# Shaping a minibinder against ribosomal protein uL24

The target is bacterial large ribosomal subunit protein uL24: MPTKAELKIKGQPKLRLRQGDQVVIIAGKDKGERGFIAKISPTENRAYVLKDNPENPDAPLPLNAVIKHKKARFQGEKSDRIRIPSPIHVSNLMLIDPESGEPTRVGKRKEAGKTVRFAKKSGKTLNDQPNIDKE

The starting design is a 79-residue minibinder: QHHFHFDPDRIGRRIRGLLGNSEALLEYIADPALEMSLEQADQLQRLNDRIFREAGDDGMMLMARWIVWQIRKLVRARQ

The two are predicted to dock like this:
């Protein structure tokens, strides 16, 4: 009999987006911003999207960040704003075709006996990297 | 009085462990960001950058680097 984990893996929907994909945010905060998928959860259908940070290339900007106000500790102390990375649902993302630079929907087809992703707009095959959900 | 124990390894590990929980992360970093000196924030940033260069999980480490860099900016703004 398959284990509980094996049944969960078989029943999960396959994502069309992968870690490393260039994407554009199509709804919500940061709509229109482009970035890359730094981490994606196939079980939650959520991804962290980062973009280049012009002030520090070593600390890429998280898109869809949540702004929290830090409470003042003392009477008269000014509140601070803290930005916290927050994932975005994959339904709010669209892949950017690496060859055309335009947003595209993603399809699947067989090439050399393997199922591969392709950009529906250009028909070009996309690179695959496995999605990893580390809980 | 507030007691802030600067331990950059522990702070870095805790930030990385809380990345999926915005409220817990905010609660955790609020006090260290306010009590930490700019020199200590620089030390935290250097340690986190070293760990990132050695780590194999780029996505989580990049987000942690953003948080640490943001802490340093907040500490700098209060100087």
């Amino acid at each position: 009999m398959p284990t509980k984990a094996e049944l969960k893996i078989k029943g999960q929907p396959k994502l069309r987006l992968r870690q490393g994909d260039q994407v554009v945010i199509i709804a919500g905060k940061d709509k229109g911003e482009r970035g890359f998928i730094a981490k994606i959860s196939p079980t939650e259908n959520r991804a962290y999207v980062l973009k280049d940070n012009p002030e520090n290339p070593d600390a890429p900007l998280p898109l869809n960040a949540v702004i929290k106000h830090k409470k003042a500790r003392f009477q008269g102390e000014k509140s601070d704003r803290i930005r916290i990375p927050s994932p975005i649902h994959v339904s709010n993302l669209m892949l950017i075709d690496p060859e055309s630079g335009e947003p595209t929907r993603v399809g699947k087809r067989k090439e050399a006996g393997k199922t591969v992703r392709f950009a529906k707009k250009s028909g070009k095959t996309l690179n695959d990297q496995p999605n990893i959900d580390k809980e | 009085q507030h007691h802030f124990h600067f331990d950059p390894d522990r702070i870095g590990r805790r930030i990385r462990g809380l990345l999926g929980n915005s409220e817990a992360l905010l609660e955790y970093i609020a006090d260290p960001a306010l009590e930490m000196s700019l020199e200590q924030a620089d030390q935290l940033q250097r340690l986190n950058d070293r760990i990132f260069r050695e780590a194999g999980d780029d996505g989580m480490m990049l987000m942690a680097r953003w948080i640490v860099w943001q802490i340093r900016k907040l500490v700098r703004a209060r100087q």

The site combines target strands, carrying Phe36, Lys39, Tyr48, Leu50 and Asp80 to Ile84, with loops that include Asn53 to Pro62 and Pro85. The binder meets it mainly through helix 4, with help from helix 2. Every structure and binding effect here is a model's estimate, and none has been measured. Each design is built on the best so far, the baseline, and compared with it.

## Helix 2 and its surroundings

In the A30I, L34F, I67L design, predicted recognition of the target is far poorer than in the baseline. Binder Ala30 and Leu34, on helix 2, only graze target Lys70, while Ile67 on helix 4 rests on target Pro85. The variant has no reliable bound arrangement, so crowding by the larger side chains is only a guess.

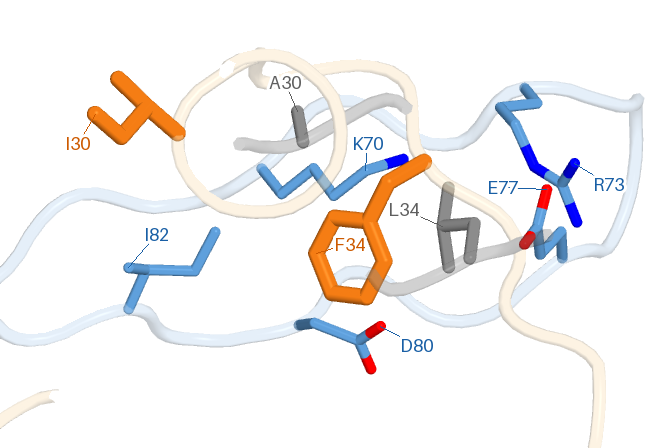
L34F and A30I laid onto the earlier pose near target Lys70 and Ile82, with old side chains gray, new ones orange and target residues blue. These views use one predicted model apiece and draw its polar contacts as dashes; the discussion ignores those that don't recur across predictions.

The computed verdict on L34F with L74V is detrimental. Binder Leu34 brushes target Lys70, and Leu74 on helix 4 brushes target Arg81 and Ile82, but neither replacement keeps a stable contact. Binder Gln70 also stops packing against target Arg83. The shorter valine may lack reach, though the phenylalanine could equally be responsible.

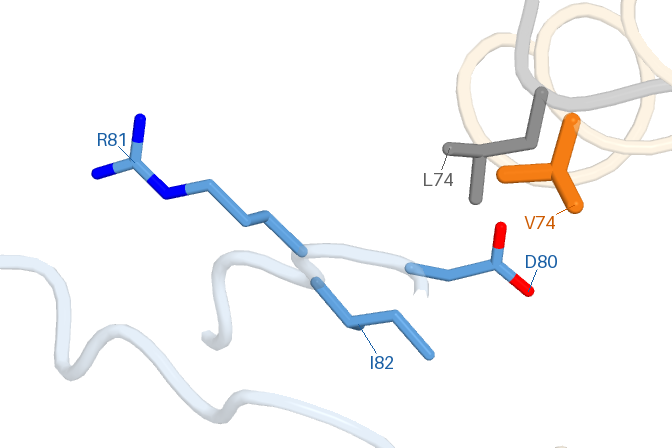
L74V beside target Asp80, Arg81 and Ile82.

Bearing L34F and D57K, the binder is predicted to bind much less strongly. Its Asp57, in the loop before helix 4, has no lasting target contact, and the variant finds no convincing placement. Lysine may be unwelcome near a lysine-rich target, but L34F is common to all these setbacks and is also suspect.

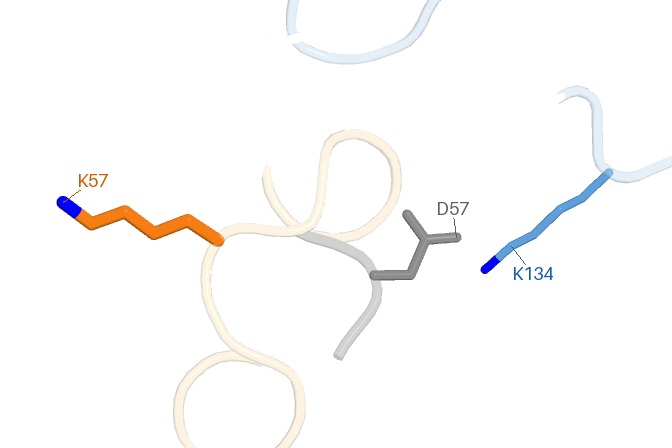
D57K laid onto the earlier pose near target Lys134.

## The start of helix 4

The M60E, L62F design behaves in the model as a severely compromised binder. Binder Met60 lies against target Lys39, and Leu62 fits among target Phe36, Leu50 and Pro60. No dependable complex emerges after the changes. Glutamate could in principle pair with lysine, but it gives up nonpolar surface, and the phenyl ring may fit poorly.

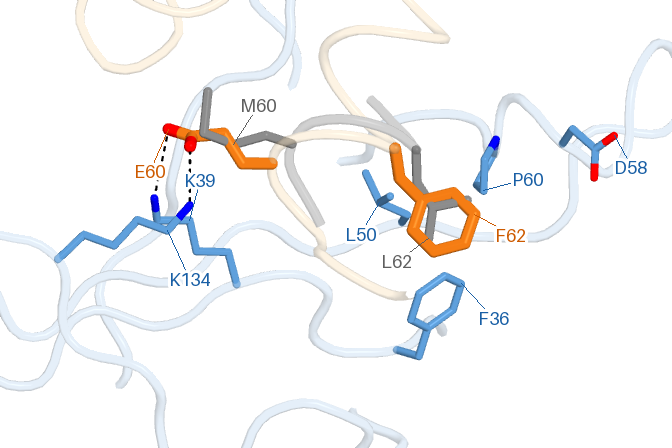
L62F and M60E near target Phe36, Lys39, Leu50 and Pro60.

D57N with D58E is expected to improve binding, and this design becomes the baseline. Neither binder aspartate holds the target steadily; afterwards, Asn57 just reaches target Lys134 and Glu58 remains free. Elsewhere, binder Ser22, Met63 and Arg65 gain packing on target Val66, Lys39 and Ala59, respectively, while binder Lys73 loses its salt bridge to target Glu55. The benefit seems indirect, perhaps because glutamate suits a helix better than aspartate.

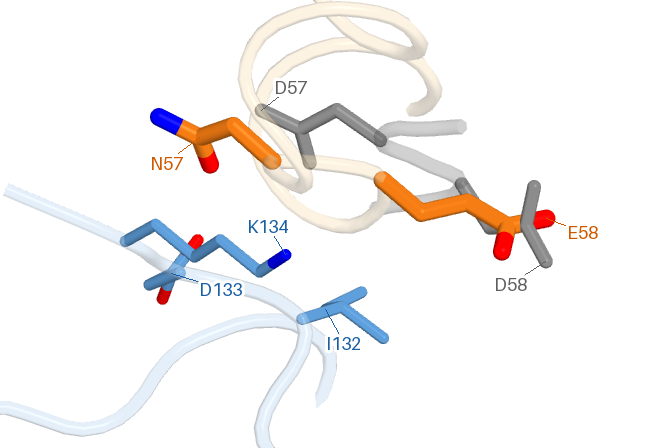
D57N and D58E near target Ile132, Asp133 and Lys134.

## The middle of helix 4

P32L, N57D and W66F probably make a better binder, the model suggests, and all are carried forward. Binder Trp66 spreads over target Ala59 to Pro62, Arg83 and Pro85, with a hydrogen bond to the Arg83 backbone. Phe66 lacks that bond but still covers Pro60, Leu61, Pro62 and Arg83. The restored binder Asp57 now forms a salt bridge with target Lys39, and the bridge from binder Lys73 to target Glu55 returns.

Binder Leu32 gives up proline's contact with target Arg73, though it may steady helix 2. No single change can take the credit.

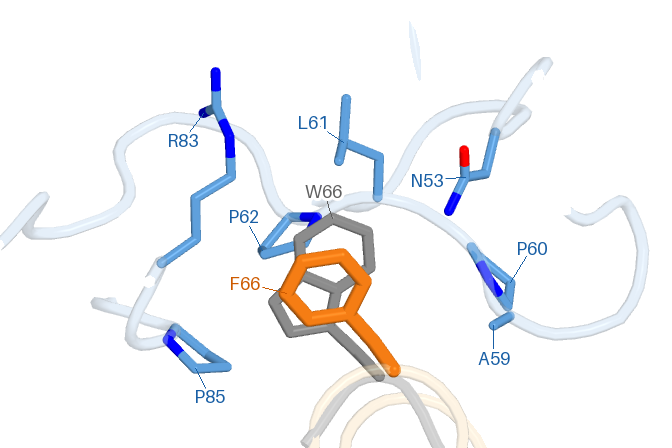
W66F against target Pro60, Leu61, Pro62 and Arg83.

With I29R, F66I and L74R, modelled recognition falls far below the baseline's, and no trustworthy pose remains. Binder Ile29 and Leu74 both pack against target Ile82, so the arginines put charge where nonpolar side chains meet. Isoleucine also removes the flat ring at position 66. Any of these could be costly.

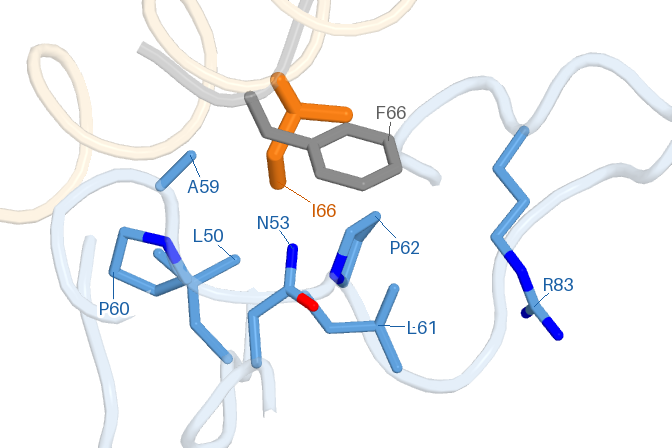
F66I laid onto the earlier pose near target Pro60, Leu61, Pro62 and Arg83.

For I29G with R65Y, the predicted verdict is strongly detrimental. Glycine removes the binder side chain that meets target Ile82 and tends to loosen helices. Tyrosine replaces binder Arg65, which hydrogen-bonds to the backbone of target Asp58 and lies against target Ala59. The variant cannot be placed with confidence, leaving both explanations open.

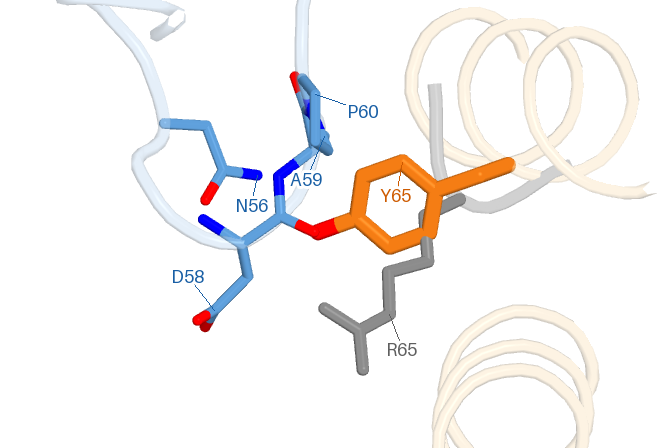
R65Y laid onto the earlier pose beside target Asp58 and Ala59.

Carrying L25N, F66H and A77I, the binder is expected to hold the target much more weakly. Binder Leu25 packs on target Ile84, a contact Asn25 loses. His66 hydrogen-bonds to the backbone of target Pro60 and keeps Leu61 and Pro62, but no longer covers Arg83. Binder Ile77 adds packing on target Lys78. The new contacts apparently cannot repay the loss of nonpolar surface.

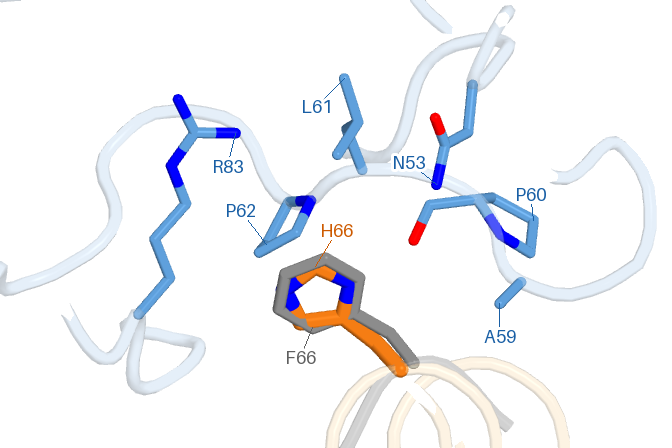
F66H beside target Pro60, Leu61, Pro62 and Arg83.

The L62Y, R65K design is modelled as roughly equivalent to the baseline, which stays. Binder position 62 trades target Phe36 for Ile132. Lys65 packs on target Pro60 in place of arginine's contacts with Asp58 and Ala59, and keeps the positive charge. A ring at 62 can thus be tolerated, which casts some suspicion on M60E in the earlier pair.

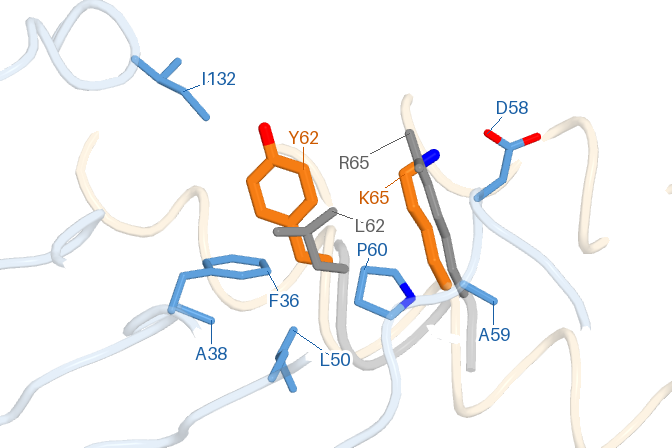
L62Y and R65K near target Phe36, Asp58, Pro60 and Ile132.

D57P with F66M is expected to weaken binding sharply. Binder Pro57 cannot keep the salt bridge to target Lys39. Flexible Met66 touches target Ala59, Pro62 and Pro85 but leaves Pro60, Leu61 and Arg83, suggesting that it is a poor substitute for a rigid ring. A new bridge from binder Arg65 to target Asp58 does not rescue the design.

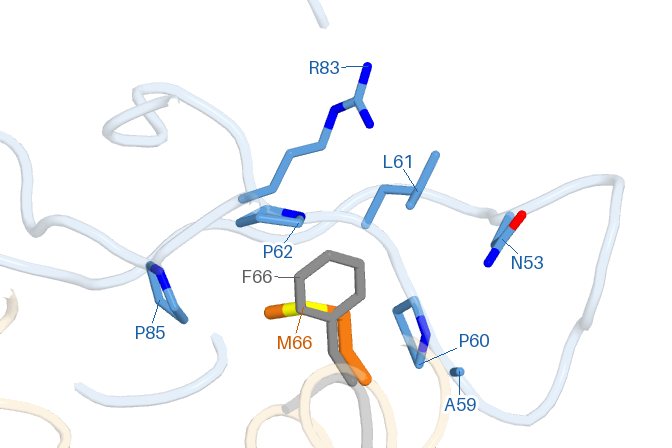
F66M among target Ala59, Leu61, Pro62, Arg83 and Pro85.

## Around target Ile82

E27T and Q70V are predicted to be about neutral together and are not kept. Binder position 27 has no regular target contact either way. Binder Gln70 packs on target Ile82 and Arg83 and hydrogen-bonds to the Arg83 backbone, whereas valine hardly reaches them. Binder Ile29 also leaves Ile82. The contacts do not explain why these losses cost so little.

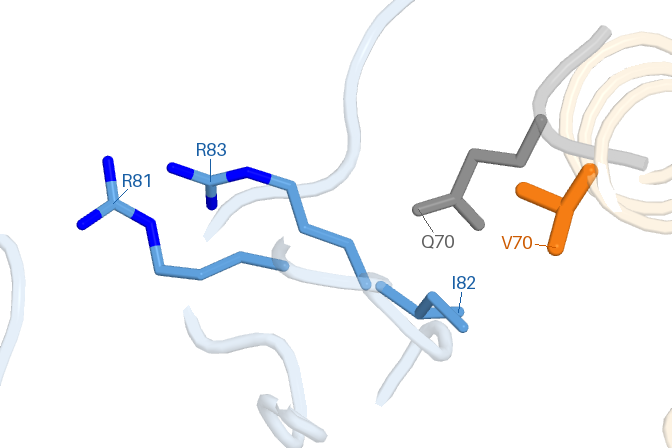
Q70V beside target Arg81, Ile82 and Arg83.

In the L19F, S22D, L74Y design, predicted recognition about equals the baseline's. In the binder's loop, Phe19 keeps target Tyr48 and adds Pro85, while Asp22 touches target Val66 and Ile84 just as serine does. Binder Tyr74 retains target Ile82 and adds a hydrogen bond to the backbone of target Arg81. Extra contacts need not bring a gain, and the baseline stands.

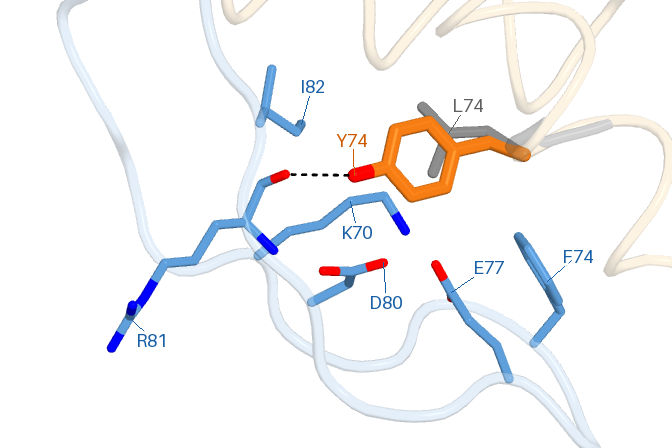
L74Y near target Asp80, Arg81 and Ile82.

The model judges L62V with A77R largely inconsequential. Binder Val62 meets target Pro60 instead of Phe36. Where alanine makes no contact, binder Arg77 forms a salt bridge with target Asp80 but also approaches target Lys78, so attraction and repulsion may cancel. Binder Arg65 loses its backbone hydrogen bond, and neither change is adopted.

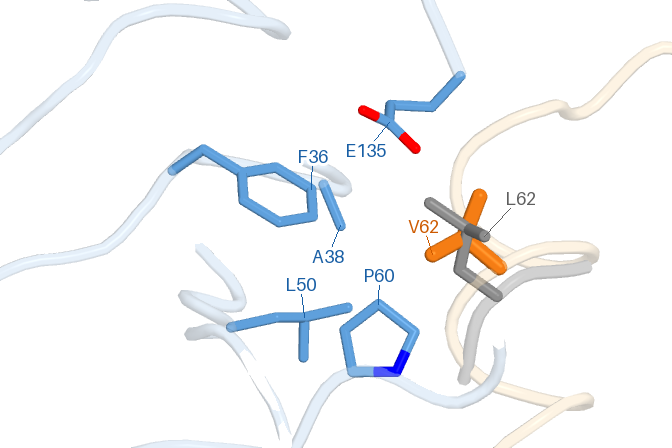
L62V near target Phe36, Leu50 and Pro60.

With I71A and L74I, the binder is predicted to bind more strongly, making this the new baseline. Binder Ile71 has no steady contact, whereas Ala71 lightly touches target Ile82. Ile74 keeps Ile82 and adds target Asp80.

The whole pose shifts: binder Ser22 moves from target Val66 and Ile84 to Tyr48, binder Leu19 leaves Tyr48, and binder Leu26 gains target Tyr48 and Pro85. Trimming and reshaping helix 4 may let the binder seat differently, although the two changes cannot be separated.

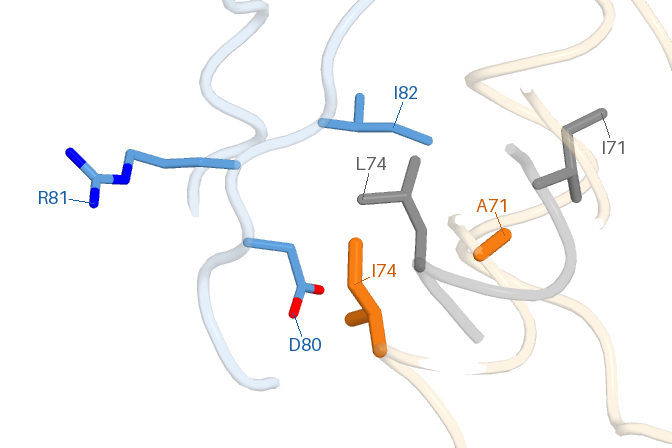
L74I and I71A near target Asp80, Arg81 and Ile82, with the old binder laid onto the new pose.

## Across helices 2, 3 and 4

The L32I, E39D, L44F design acts much like the baseline in the prediction and is set aside. Binder position 32 on helix 2 and positions 39 and 44 on helix 3 make no sustained target contact before or after. Binder Arg78 comes near the like charge of target Lys70, with no evident net cost.

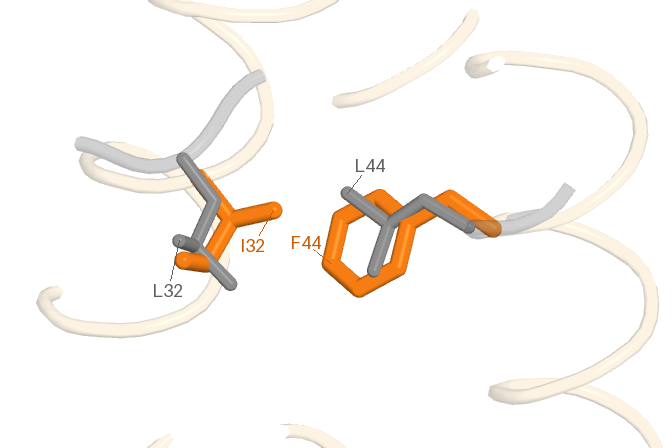
L32I and L44F, with no target residue close enough to be drawn.

L26A with R65L is expected to weaken binding greatly, and the model offers no credible pose. Alanine shortens binder Leu26, which rests on target Tyr48 and Pro85. Leucine at binder position 65 has no side-chain charge or hydrogen-bond donor for the target's Asp58 loop. Losing support in two separate places may be too much.

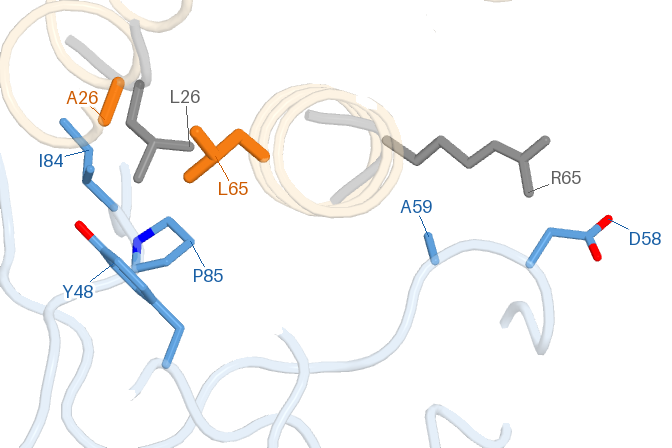
L26A and R65L laid onto the earlier pose near target Tyr48, Asp58, Ala59 and Pro85.

F66Y with Q70Y is probably neutral by the model's estimate, so the baseline holds. Binder Tyr66 preserves the ring's contacts with target Leu61, Pro62, Arg83 and Pro85 and adds a hydrogen bond to the Arg83 backbone. Binder Tyr70 loses glutamine's bond to that backbone and keeps only target Ile82. One bond may simply replace the other.

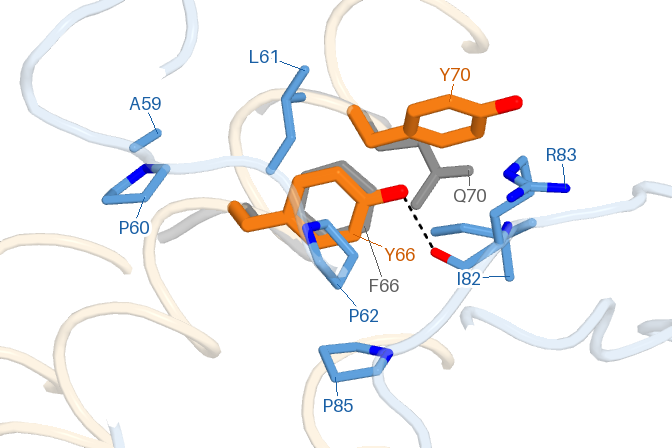
F66Y and Q70Y near target Leu61, Pro62, Ile82, Arg83 and Pro85.

With D31R and M60V, computed recognition again roughly matches the baseline's, and neither is retained. Binder Arg31 loses aspartate's salt bridge to target Lys68, which suggests that this bridge is dispensable. Binder Val60 packs against target Lys39 as methionine does.

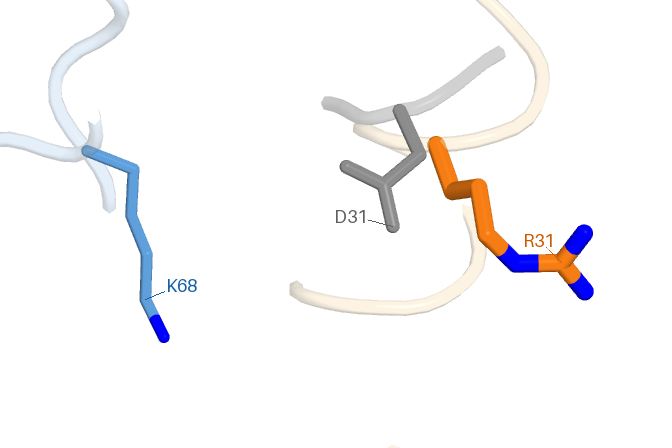
D31R beside target Lys68.

## What the target wants

The best design carries P32L, D58E, W66F, I71A and L74I, and is predicted to bind far better than the start: QHHFHFDPDRIGRRIRGLLGNSEALLEYIADLALEMSLEQADQLQRLNDRIFREAGDEGMMLMARFIVWQARKIVRARQ

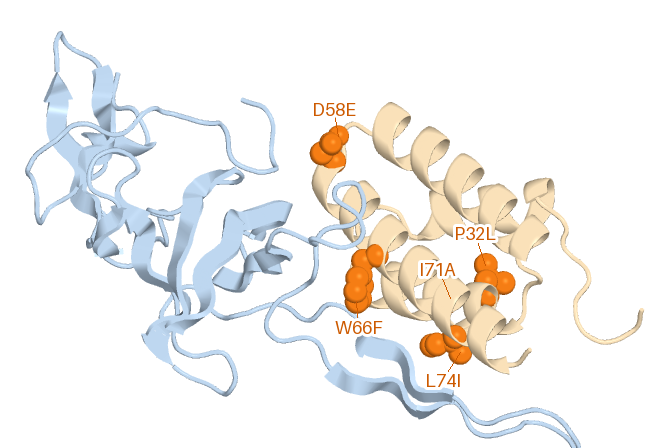
The final complex, with the target pale blue, the binder pale orange and side chains that differ from the start as orange spheres.

The predictions favor an interface centered on helix 4, with Phe or Tyr at binder position 66 covering target Leu61, Pro62, Arg83 and Pro85. Binder Met63, Ile67 and Trp69 pack around it, and Leu26 on helix 2 covers target Tyr48 and Pro85. A small residue at binder position 71 paired with isoleucine at 74 suits the region of target Ile82.

At the rim, the favored designs keep Arg or Lys at binder position 65 and a nonpolar residue at 60. The final model also pairs binder Asp57 with target Lys39, binder Lys73 with target Glu55, and binder Arg78 with target Asp80. Binder positions 62 and 70 accept some variety.

The predictions argue against Phe34, against Ile, His or Met at 66, against Lys or Pro at 57, and against shrinking or adding polarity to binder Leu25, Leu26 and Ile29. All of these come from combined changes, so each caution is an inference.